The binder covers a helical surface of its target, a DUF2493 domain-containing protein from Pseudomonadota. Along this surface, arginines alternate with small and hydrophobic residues, and a few acidic side chains lie among them.

Target sequence: MTRVLVTGGRGYGELNADAPLARRGEMRIRVYREVGALRATLDALHAEAPIACIIQGSAPGADRHARDWSAMRGVELLDYPADWHRHGRAAGPLRNARMIAEGQPDLVLAFPGGRGTADCVRKAEAAGIRVVRIGGE

The starting design is a helical minibinder of 72 residues: KTLKEAKKELLEAFFAFDEKFDNAKSKKEKIKAKKELKRKLRPIMEKYPEEFEKYDKNLYLGLMIYVEYYSQ

A model of the two together, with the target as the first chain:
């Protein structure tokens, strides 16, 4: 059984409800495609070798969709919220370090994201953990 | 039929939904708009199954999750 950490952008699979009407249609197509990609990736991994738990940072976007997937499939969730109140700008990197050290993932799935995703990937690679990057084209 | 045609039908359905949803004056009107969107999406998905399956499987899966999971 595999311990899978999911990381990715806070906007991954999320619609900006404030977007102009003329742009929302294309944004919905992106959003649905992103959700489909995340769900298909996790389903394929789970079918090949059962996922023991999902490790994620409790953010919107990729994290949220991984949480939703774990609930739908009955897979254990390990939730690592960042404490922005306590740690400010360091909260994200500190949470990422905790996910690696305490969560002990066997595999990291990195969906398209920003600096927080890149930080998580760097820490996983430094710890010798396999990283699979998804999409981004 | 082509994937380009399928996307055009999706965009038309989304625009009609977003317009109605933005202009809705009550919670009931918003719920009705959502139900109408789901009702329009299912025939589009059924009309282009090979185009989605062959060329945009992720979009198809995301749409199926929306239509099936949130139709309740």
């Amino acid at each position: 059984m595999t311990r899978v950490l999911v990381t990715g952008g806070r906007g991954y699979g999320e619609l900006n409800a404030d977007a102009p009407l003329a742009r929302r249609g294309e944004m919905r197509i992106r959003v649905y495609r992103e959700v489909g990609a995340l769900r298909a990736t996790l389903d394929a991994l789970h079918a090949e070798a059962p996922i023991a738990c999902i490790i994620q940072g409790s953010a919107p976007g990729a994290d949220r969709h991984a949480r939703d997937w774990s609930a739908m499939r009955g897979v254990e969730l390990l939730d690592y919220p960042a404490d922005w109140h306590r740690h400010g700008r360091a909260a994200g990197p500190l949470r990422n370090a905790r996910m690696i050290a305490e969560g002990q993932p066997d595999l990291v799935l990195a969906f398209p994201g920003g600096r927080g995703t890149a930080d998580c990937v760097r820490k996983a690679e430094a710890a010798g953990i396999r990283v699979v990057r998804i999409g981004g084209e | 039929k082509t994937l380009k045609e399928a996307k055009k039908e999706l965009l038309e359905a989304f625009f009609a939904f977003d317009e109605k949803f933005d202009n809705a004056k009550s919670k009931k009107e918003k719920i009705k708009a959502k139900k109408e969107l789901k009702r329009k999406l299912r025939p589009i998905m059924e009309k282009y199954p090979e185009e989605f399956e062959k060329y945009d499987k992720n979009l198809y899966l995301g749409l199926m999750i929306y239509v099936e999971y949130y139709s309740q």

The binder's first helix lies along the target from Leu21 to Tyr32. Its fourth helix covers the stretch from Ile29 to Ala40 and reaches across to target Met72. All structures and effects on binding described here come from computational prediction, and none has been measured in a laboratory. Each variant is built on the best design so far and compared with it.

## Variant 1: position 14

Bearing the p.Phe14Tyr replacement, the binder is predicted to bind the target far less strongly. In the starting design, Phe14 of the first helix rests against target Gly25, Arg28, Ile29 and Tyr32. With tyrosine there, the model finds no reliable placement for the binder. Glycine has no side chain, so it leaves a shallow hollow that can suit an apolar ring. The added hydroxyl plausibly brings bulk and polarity that this spot cannot accommodate. Phe14 stays.

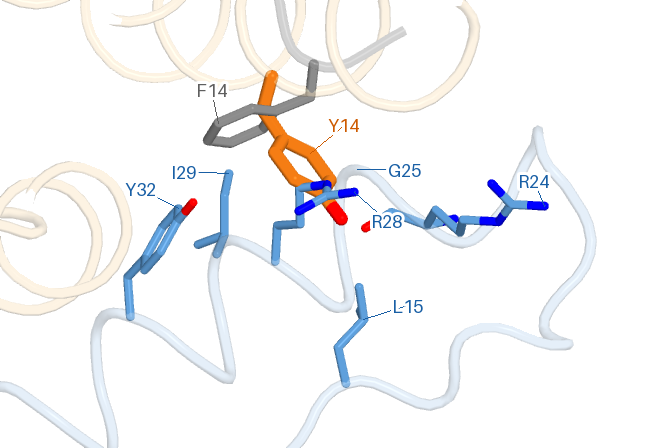
Close-up of p.Phe14Tyr, with the designs superposed, near target Gly25, Arg28, Ile29 and Tyr32; the old side chain is gray, the new one orange and the target's residues blue. Each close-up shows one of several predicted models, with close polar atoms joined by dashes; a bond that most other predictions lack is treated as absent in the text.

## Variant 2: position 61

The binder bearing p.Leu61Lys is predicted to outperform the starting design. Leu61, in the fourth helix, touches target Gly36, Arg39 and Ala40. Lysine keeps the contacts with Gly36 and Arg39 and forms a salt bridge with target Asp43. Its hydrocarbon stem can do part of leucine's job while its charged tip reaches a partner.

That pairing probably outweighs the costs: the new charge sits near target Arg73, the Ala40 contact lapses, and binder Lys7 loses touch with target Ile29. This variant becomes the best design so far, and Lys61 is carried forward.

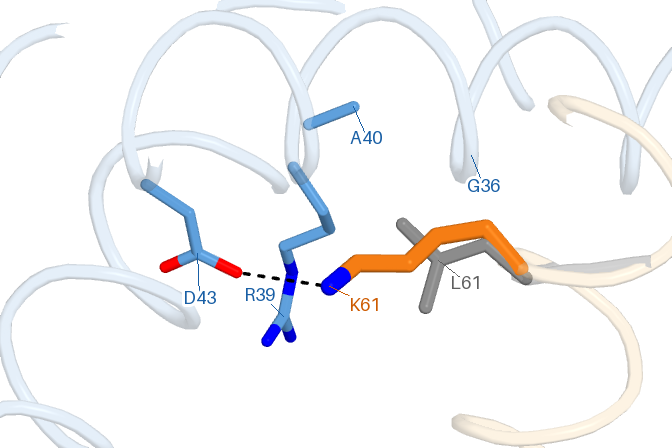
Close-up of p.Leu61Lys with target Gly36, Arg39, Ala40 and Asp43.

## Variant 3: position 56

In the p.Asp56Asn variant, the binder's predicted hold on the target is much weaker. Asp56, in the loop before the fourth helix, makes a salt bridge with target Arg33. Asparagine has nearly the same shape but no charge, and the variant has no dependable bound arrangement. Since little else changes, the negative charge is probably what matters. Asp56 is retained.

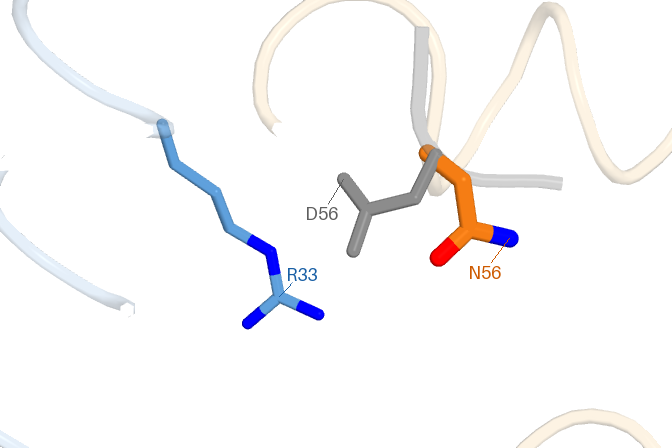
Close-up of p.Asp56Asn with target Arg33.

## Variant 4: position 14

The replacement p.Phe14Asp is a large predicted loss for binding. In the best design so far, Phe14 contacts target Gly25, Arg28 and Tyr32. Aspartate gives up Gly25 but makes a salt bridge with Arg28 and a hydrogen bond to Tyr32. Elsewhere, binder Leu59 gains contact with Tyr32, while binder Asp18 loses its salt bridge to target Arg24.

New polar bonds do not guarantee a better interface, since charged groups must shed water to form them. Together with the tyrosine result, this suggests that the site prefers a well-fitted apolar ring. Phe14 again stays.

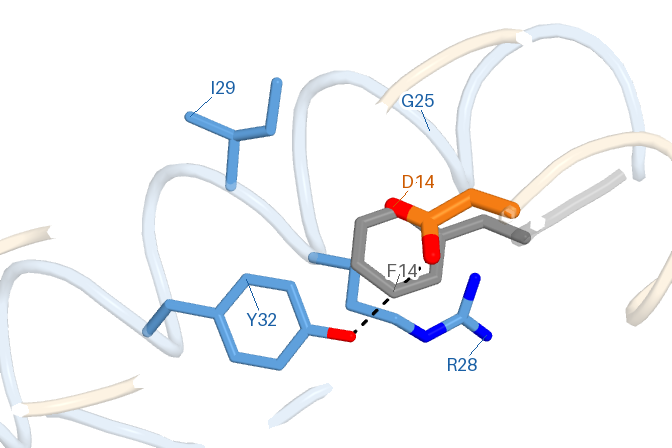
Close-up of p.Phe14Asp with target Gly25, Arg28, Ile29 and Tyr32.

## Variant 5: positions 18, 58 and 69

When it comes to p.Asp18Tyr, p.Asn58Glu and p.Tyr69Phe together, predicted binding gets much worse. Beforehand, Asp18 pairs with target Arg24 and Arg28, Asn58 lies against Arg33, Gly36 and Ala37, and Tyr69 touches Met72. Afterwards, the binder cannot be placed with any certainty. Removing the charge at position 18 is a reasonable suspect, but the simultaneous changes cannot be separated. None is kept.

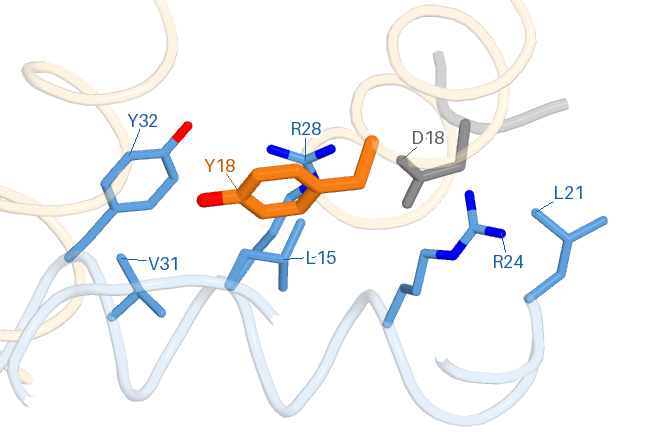
Close-up of p.Asp18Tyr, with the designs superposed, near target Leu21, Arg24 and Arg28.

## Variant 6: position 72

Once p.Gln72Val is introduced, the design is predicted to be a far weaker binder. Gln72 is the binder's last residue and has no lasting contact with the target, yet with valine the model no longer settles on a complex. The contacts do not explain this result, and the replacement is dropped.

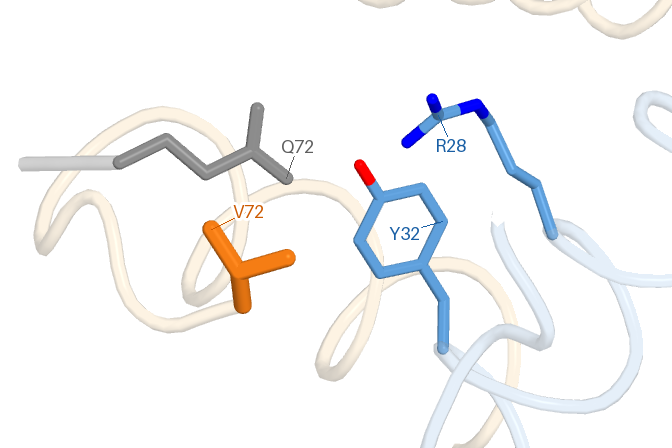
Close-up of p.Gln72Val, with the designs superposed, and target Arg28 and Tyr32.

## Variant 7: positions 17, 65 and 66

Bearing p.Phe17Ser, p.Ile65Met and p.Tyr66His, the binder is expected to bind much less strongly. The original residues lean on target Arg28, Arg39 and Tyr32, respectively, and the variant yields no trustworthy complex. Arginine offers a hydrocarbon stem and a flat head against which apolar groups can rest. Serine and histidine both reduce the binder's apolar surface, which may contribute, although no replacement is tested alone. All are set aside.

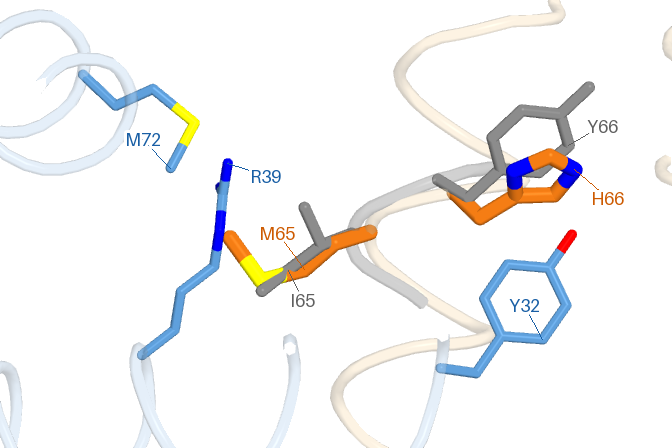
Close-up of p.Ile65Met and p.Tyr66His with target Tyr32, Arg39 and Met72.

## Variant 8: positions 18, 58 and 61

The binder bearing p.Asp18Glu, p.Asn58His and p.Lys61Leu is predicted to fall far short of the best design so far. Its position on the target becomes uncertain. Leucine cannot make Lys61's salt bridge to target Asp43, but the starting design docks with leucine there, so the other changes probably contribute. Glutamate lengthens the acid facing target Arg24 and Arg28, and histidine puts a ring where Asn58 lies close to target Gly36 and Ala37. The set is discarded.

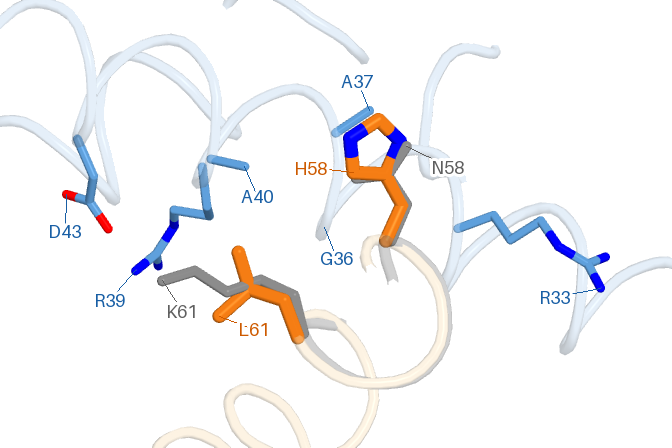
Close-up of p.Asn58His and p.Lys61Leu with target Arg33, Gly36, Ala37, Arg39 and Asp43.

## Variant 9: position 63

In the p.Leu63Asn variant, the modelled hold on the target is far weaker. Leu63, in the fourth helix, sits against target Tyr32. With asparagine the binder docks differently, and the backbone of residue 63 hydrogen-bonds to the backbone of target Val131 and Arg133, away from the original site. A small polar amide is presumably a poor partner for the tyrosine ring, and the new bonds do not compensate. Leu63 remains.

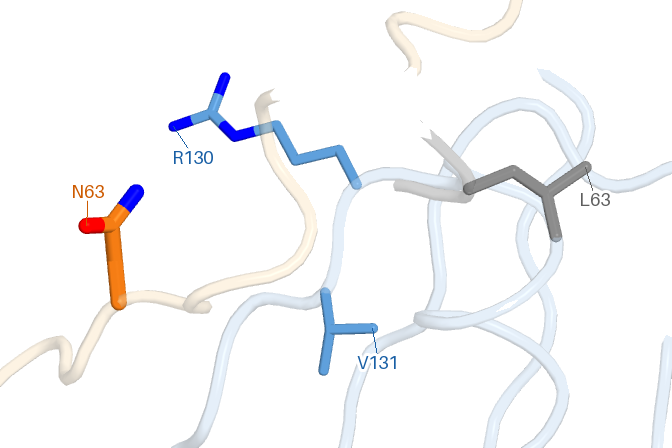
Close-up of p.Leu63Asn, with the designs superposed, and target Arg130 and Val131.

## Variant 10: positions 37, 59 and 63

The combination of p.Leu37Met, p.Leu59Phe and p.Leu63Tyr is a major loss for computed binding. Leu37, in the second helix, only grazes target Tyr32, while Leu59 meets Ile29 and Leu63 meets Tyr32. No convincing complex emerges after the change. The new rings may crowd this hydrophobic patch, though the blame cannot be assigned to any one replacement. The leucines stay.

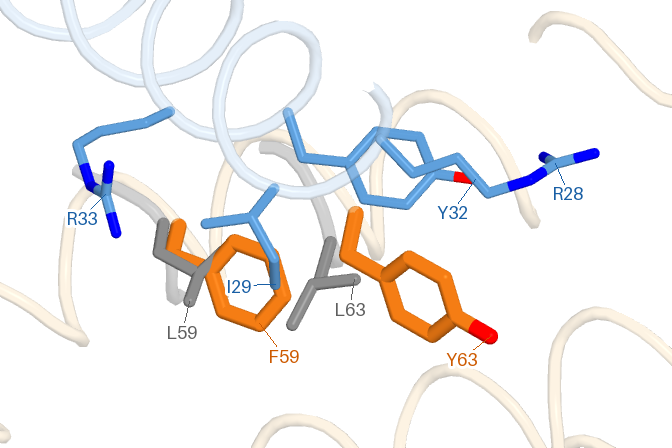
Close-up of p.Leu59Phe and p.Leu63Tyr with target Arg28, Ile29, Tyr32 and Arg33.

## Variant 11: position 59

As for p.Leu59Glu, predicted binding gets much worse. Leu59 makes a hydrophobic contact with target Ile29, and glutamate leaves the binder without a well-defined placement. Target Arg33 is nearby, but a carboxylate pressed against isoleucine would lose water and gain little in return. The position seems to need apolar character, and Leu59 is kept.

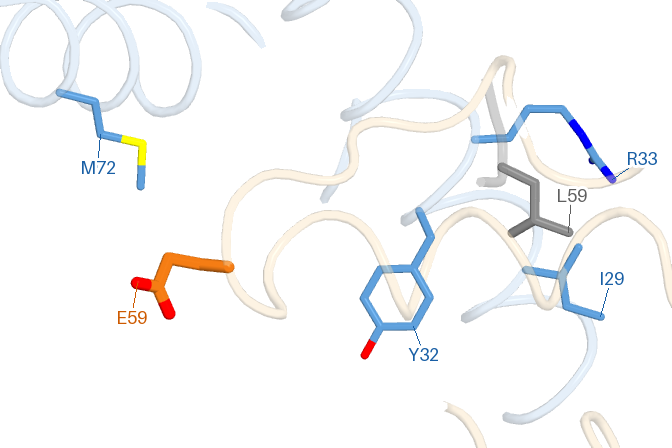
Close-up of p.Leu59Glu, with the designs superposed, near target Ile29, Tyr32 and Arg33.

## Variant 12: positions 14, 17 and 18

Once p.Phe14Met, p.Phe17Tyr and p.Asp18Gln are introduced, the design becomes a much weaker binder in the prediction. All the original residues engage target Arg28, the phenylalanines through nonpolar contact and Asp18 through charge. The variant removes a ring, adds a hydroxyl and neutralizes the acid, and the model cannot dock it reliably. Any of these could be responsible, and none is carried forward.

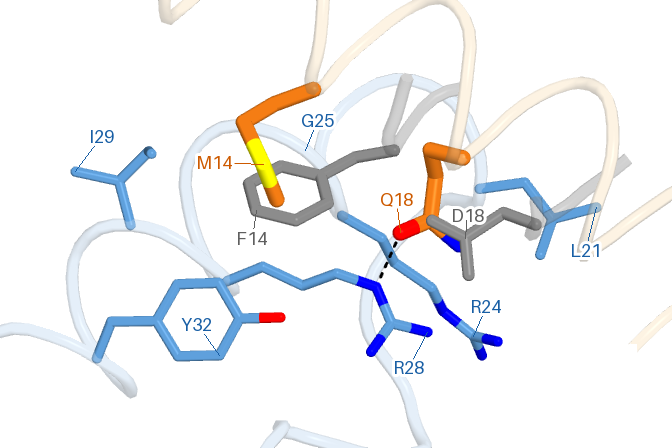
Close-up of p.Asp18Gln and p.Phe14Met with target Arg24, Gly25, Arg28 and Tyr32.

## Variant 13: positions 14, 61 and 72

Bearing p.Phe14Trp, p.Lys61Arg and p.Gln72Glu, the binder is predicted to bind far less strongly. No reliable bound structure results. Tryptophan may be too large for the space Phe14 fills over target Gly25. Arginine preserves the charge facing target Asp43 but changes its shape, and position 72 has no regular partner to lose. Their separate effects are unknown, and the variant is dropped.

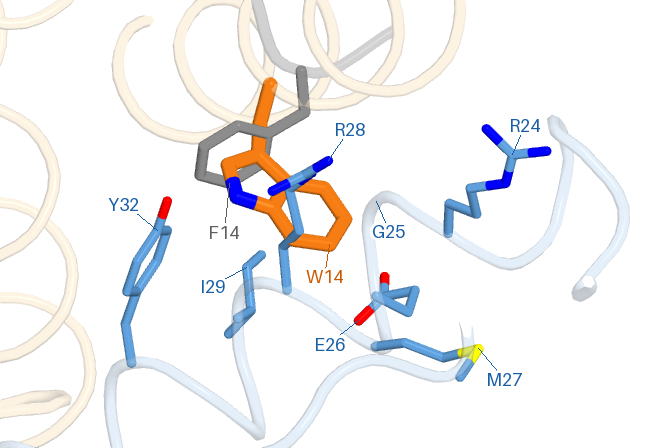
Close-up of p.Phe14Trp, with the designs superposed, near target Gly25, Arg28, Ile29 and Tyr32.

## Variant 14: positions 14, 59 and 65

The binder bearing p.Phe14Trp, p.Leu59Ile and p.Ile65Gln is expected to underperform the best design so far by a wide margin. Its placement is again unresolved. Isoleucine shifts the branching of the side chain against target Ile29, and glutamine makes the one against target Arg39 polar. Tryptophan is shared with the previous variant, which strengthens the suspicion of crowding without proving it. Nothing is kept.

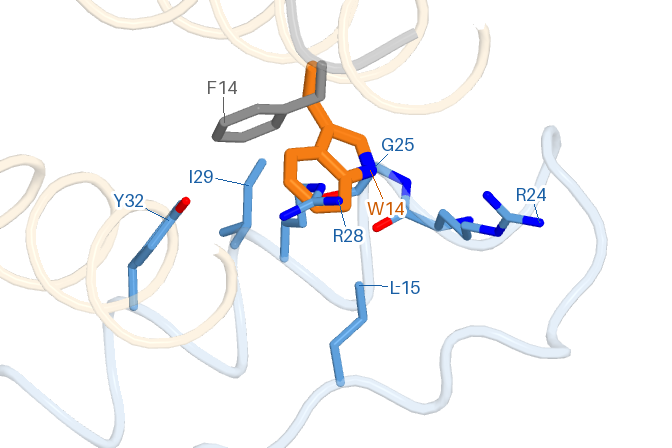
Close-up of p.Phe14Trp, with the designs superposed, near target Arg24, Gly25, Arg28 and Tyr32.

## Variant 15: positions 57, 63 and 66

In the variant with p.Lys57Pro, p.Leu63Met and p.Tyr66Phe, the predicted hold on the target is stronger. Met63 and Phe66 both lie against target Tyr32, as their predecessors do. Flexible methionine may mould itself to the ring, and phenylalanine offers an aromatic face without a hydroxyl. Position 57 has no persistent target contact before or after, but it begins the fourth helix, where proline is often well tolerated and can stiffen the backbone.

Elsewhere, binder Lys7 moves away from target Arg33 and forms a salt bridge with Glu26, and both Lys7 and Phe14 regain contact with target Ile29. The binder may be seated better overall, but no single replacement can take the credit. All three are carried forward in the new best design so far.

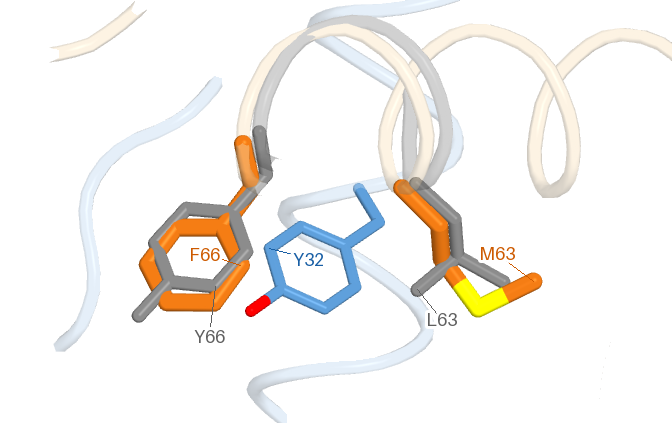
Close-up of p.Leu63Met and p.Tyr66Phe with target Tyr32.

## Variant 16: positions 15, 18 and 72

Together, p.Phe15Tyr, p.Asp18Glu and p.Gln72Asp are a predicted loss for binding. Phe15 touches target Leu21, whereas Tyr15 lies against Ala22 and Gly25 and hydrogen-bonds to the Ala22 backbone. Glu18 keeps the salt bridge to target Arg28 but loses the one to Arg24, along with the Leu21 contact. Asp72, like the glutamine, has no stable partner.

Binder Lys7 also leaves target Glu26 and Ile29 for the like-charged Arg33, and Leu59 parts from target Tyr32. These scattered losses probably outweigh the new hydrogen bond, so the set is not kept.

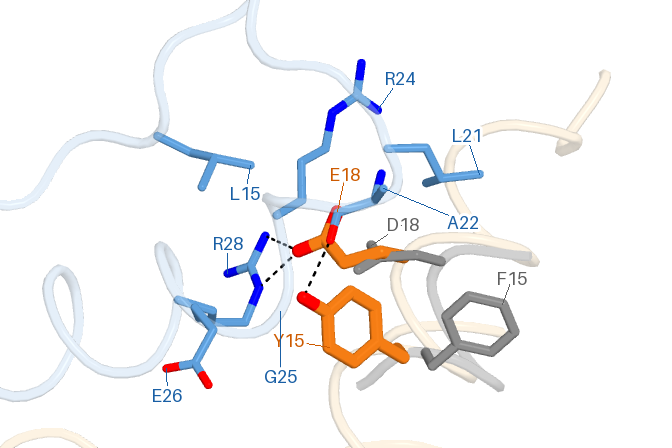
Close-up of p.Asp18Glu and p.Phe15Tyr with target Leu21, Ala22, Arg24, Gly25 and Arg28.

## Variant 17: position 1

When it comes to p.Lys1Met, computed binding gets worse. Neither residue at the binder's amino terminus makes sustained contact with the target, so the contacts offer no explanation. Lys1 stays.

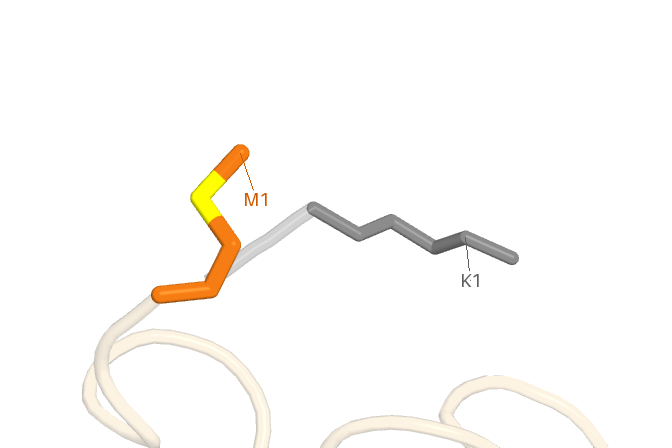
Close-up of p.Lys1Met, with the designs superposed and no target residue near enough to be drawn.

## Variant 18: position 19

Once p.Glu19Lys is introduced, the design is predicted to be neither a tighter nor a weaker binder. Both side chains, in the first helix, merely brush target Leu21, which may explain why reversing the charge matters so little. Binder Asp18 loses its salt bridge to target Arg24 without an evident cost. With no gain, Glu19 is retained.

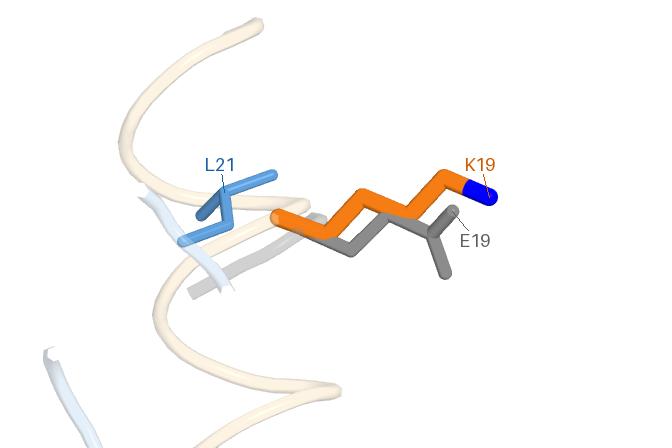
Close-up of p.Glu19Lys with target Leu21.

## The final design

The best design overall is variant 15, which carries p.Lys57Pro, p.Leu61Lys, p.Leu63Met and p.Tyr66Phe. It is predicted to bind far better than the starting design, and its interface is modelled with confidence.

Final sequence: KTLKEAKKELLEAFFAFDEKFDNAKSKKEKIKAKKELKRKLRPIMEKYPEEFEKYDPNLYKGMMIFVEYYSQ

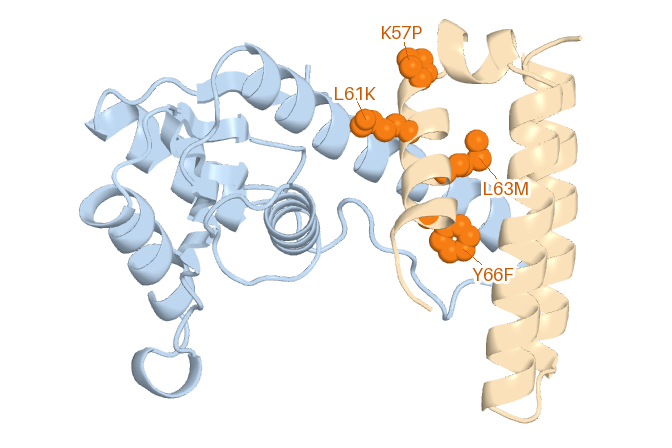
The whole final complex, with the target pale blue, the binder pale orange and the side chains that differ from the start as orange spheres.

## What this target wants from a binder

The predictions favor an apolar centre over target Gly25, Ile29 and Tyr32. Binder position 14 does best with phenylalanine, position 59 with leucine, and position 63 with a hydrophobic residue such as leucine or methionine. Met63, Phe66 and Pro57 are favored as a set. Binder Leu11, Phe15, Phe17, Ile65 and Tyr69 extend the covered surface, and Tyr70 hydrogen-bonds to target Arg39 and Asp68 in the final model, though none of these is tested alone.

Around that centre, the predictions favor matched charges, most clearly binder Asp56 for target Arg33 and binder Lys61 for target Asp43. The final model also pairs binder Asp18 with target Arg24 and Arg28, Asp22 with Arg24, and Lys7 with Glu26.

They disfavor neutralizing Asp56, adding a hydroxyl to Phe14, and putting an acid at position 14 or 59 or a small amide at 63. Larger rings at these central positions also look risky, although that evidence comes from combined replacements.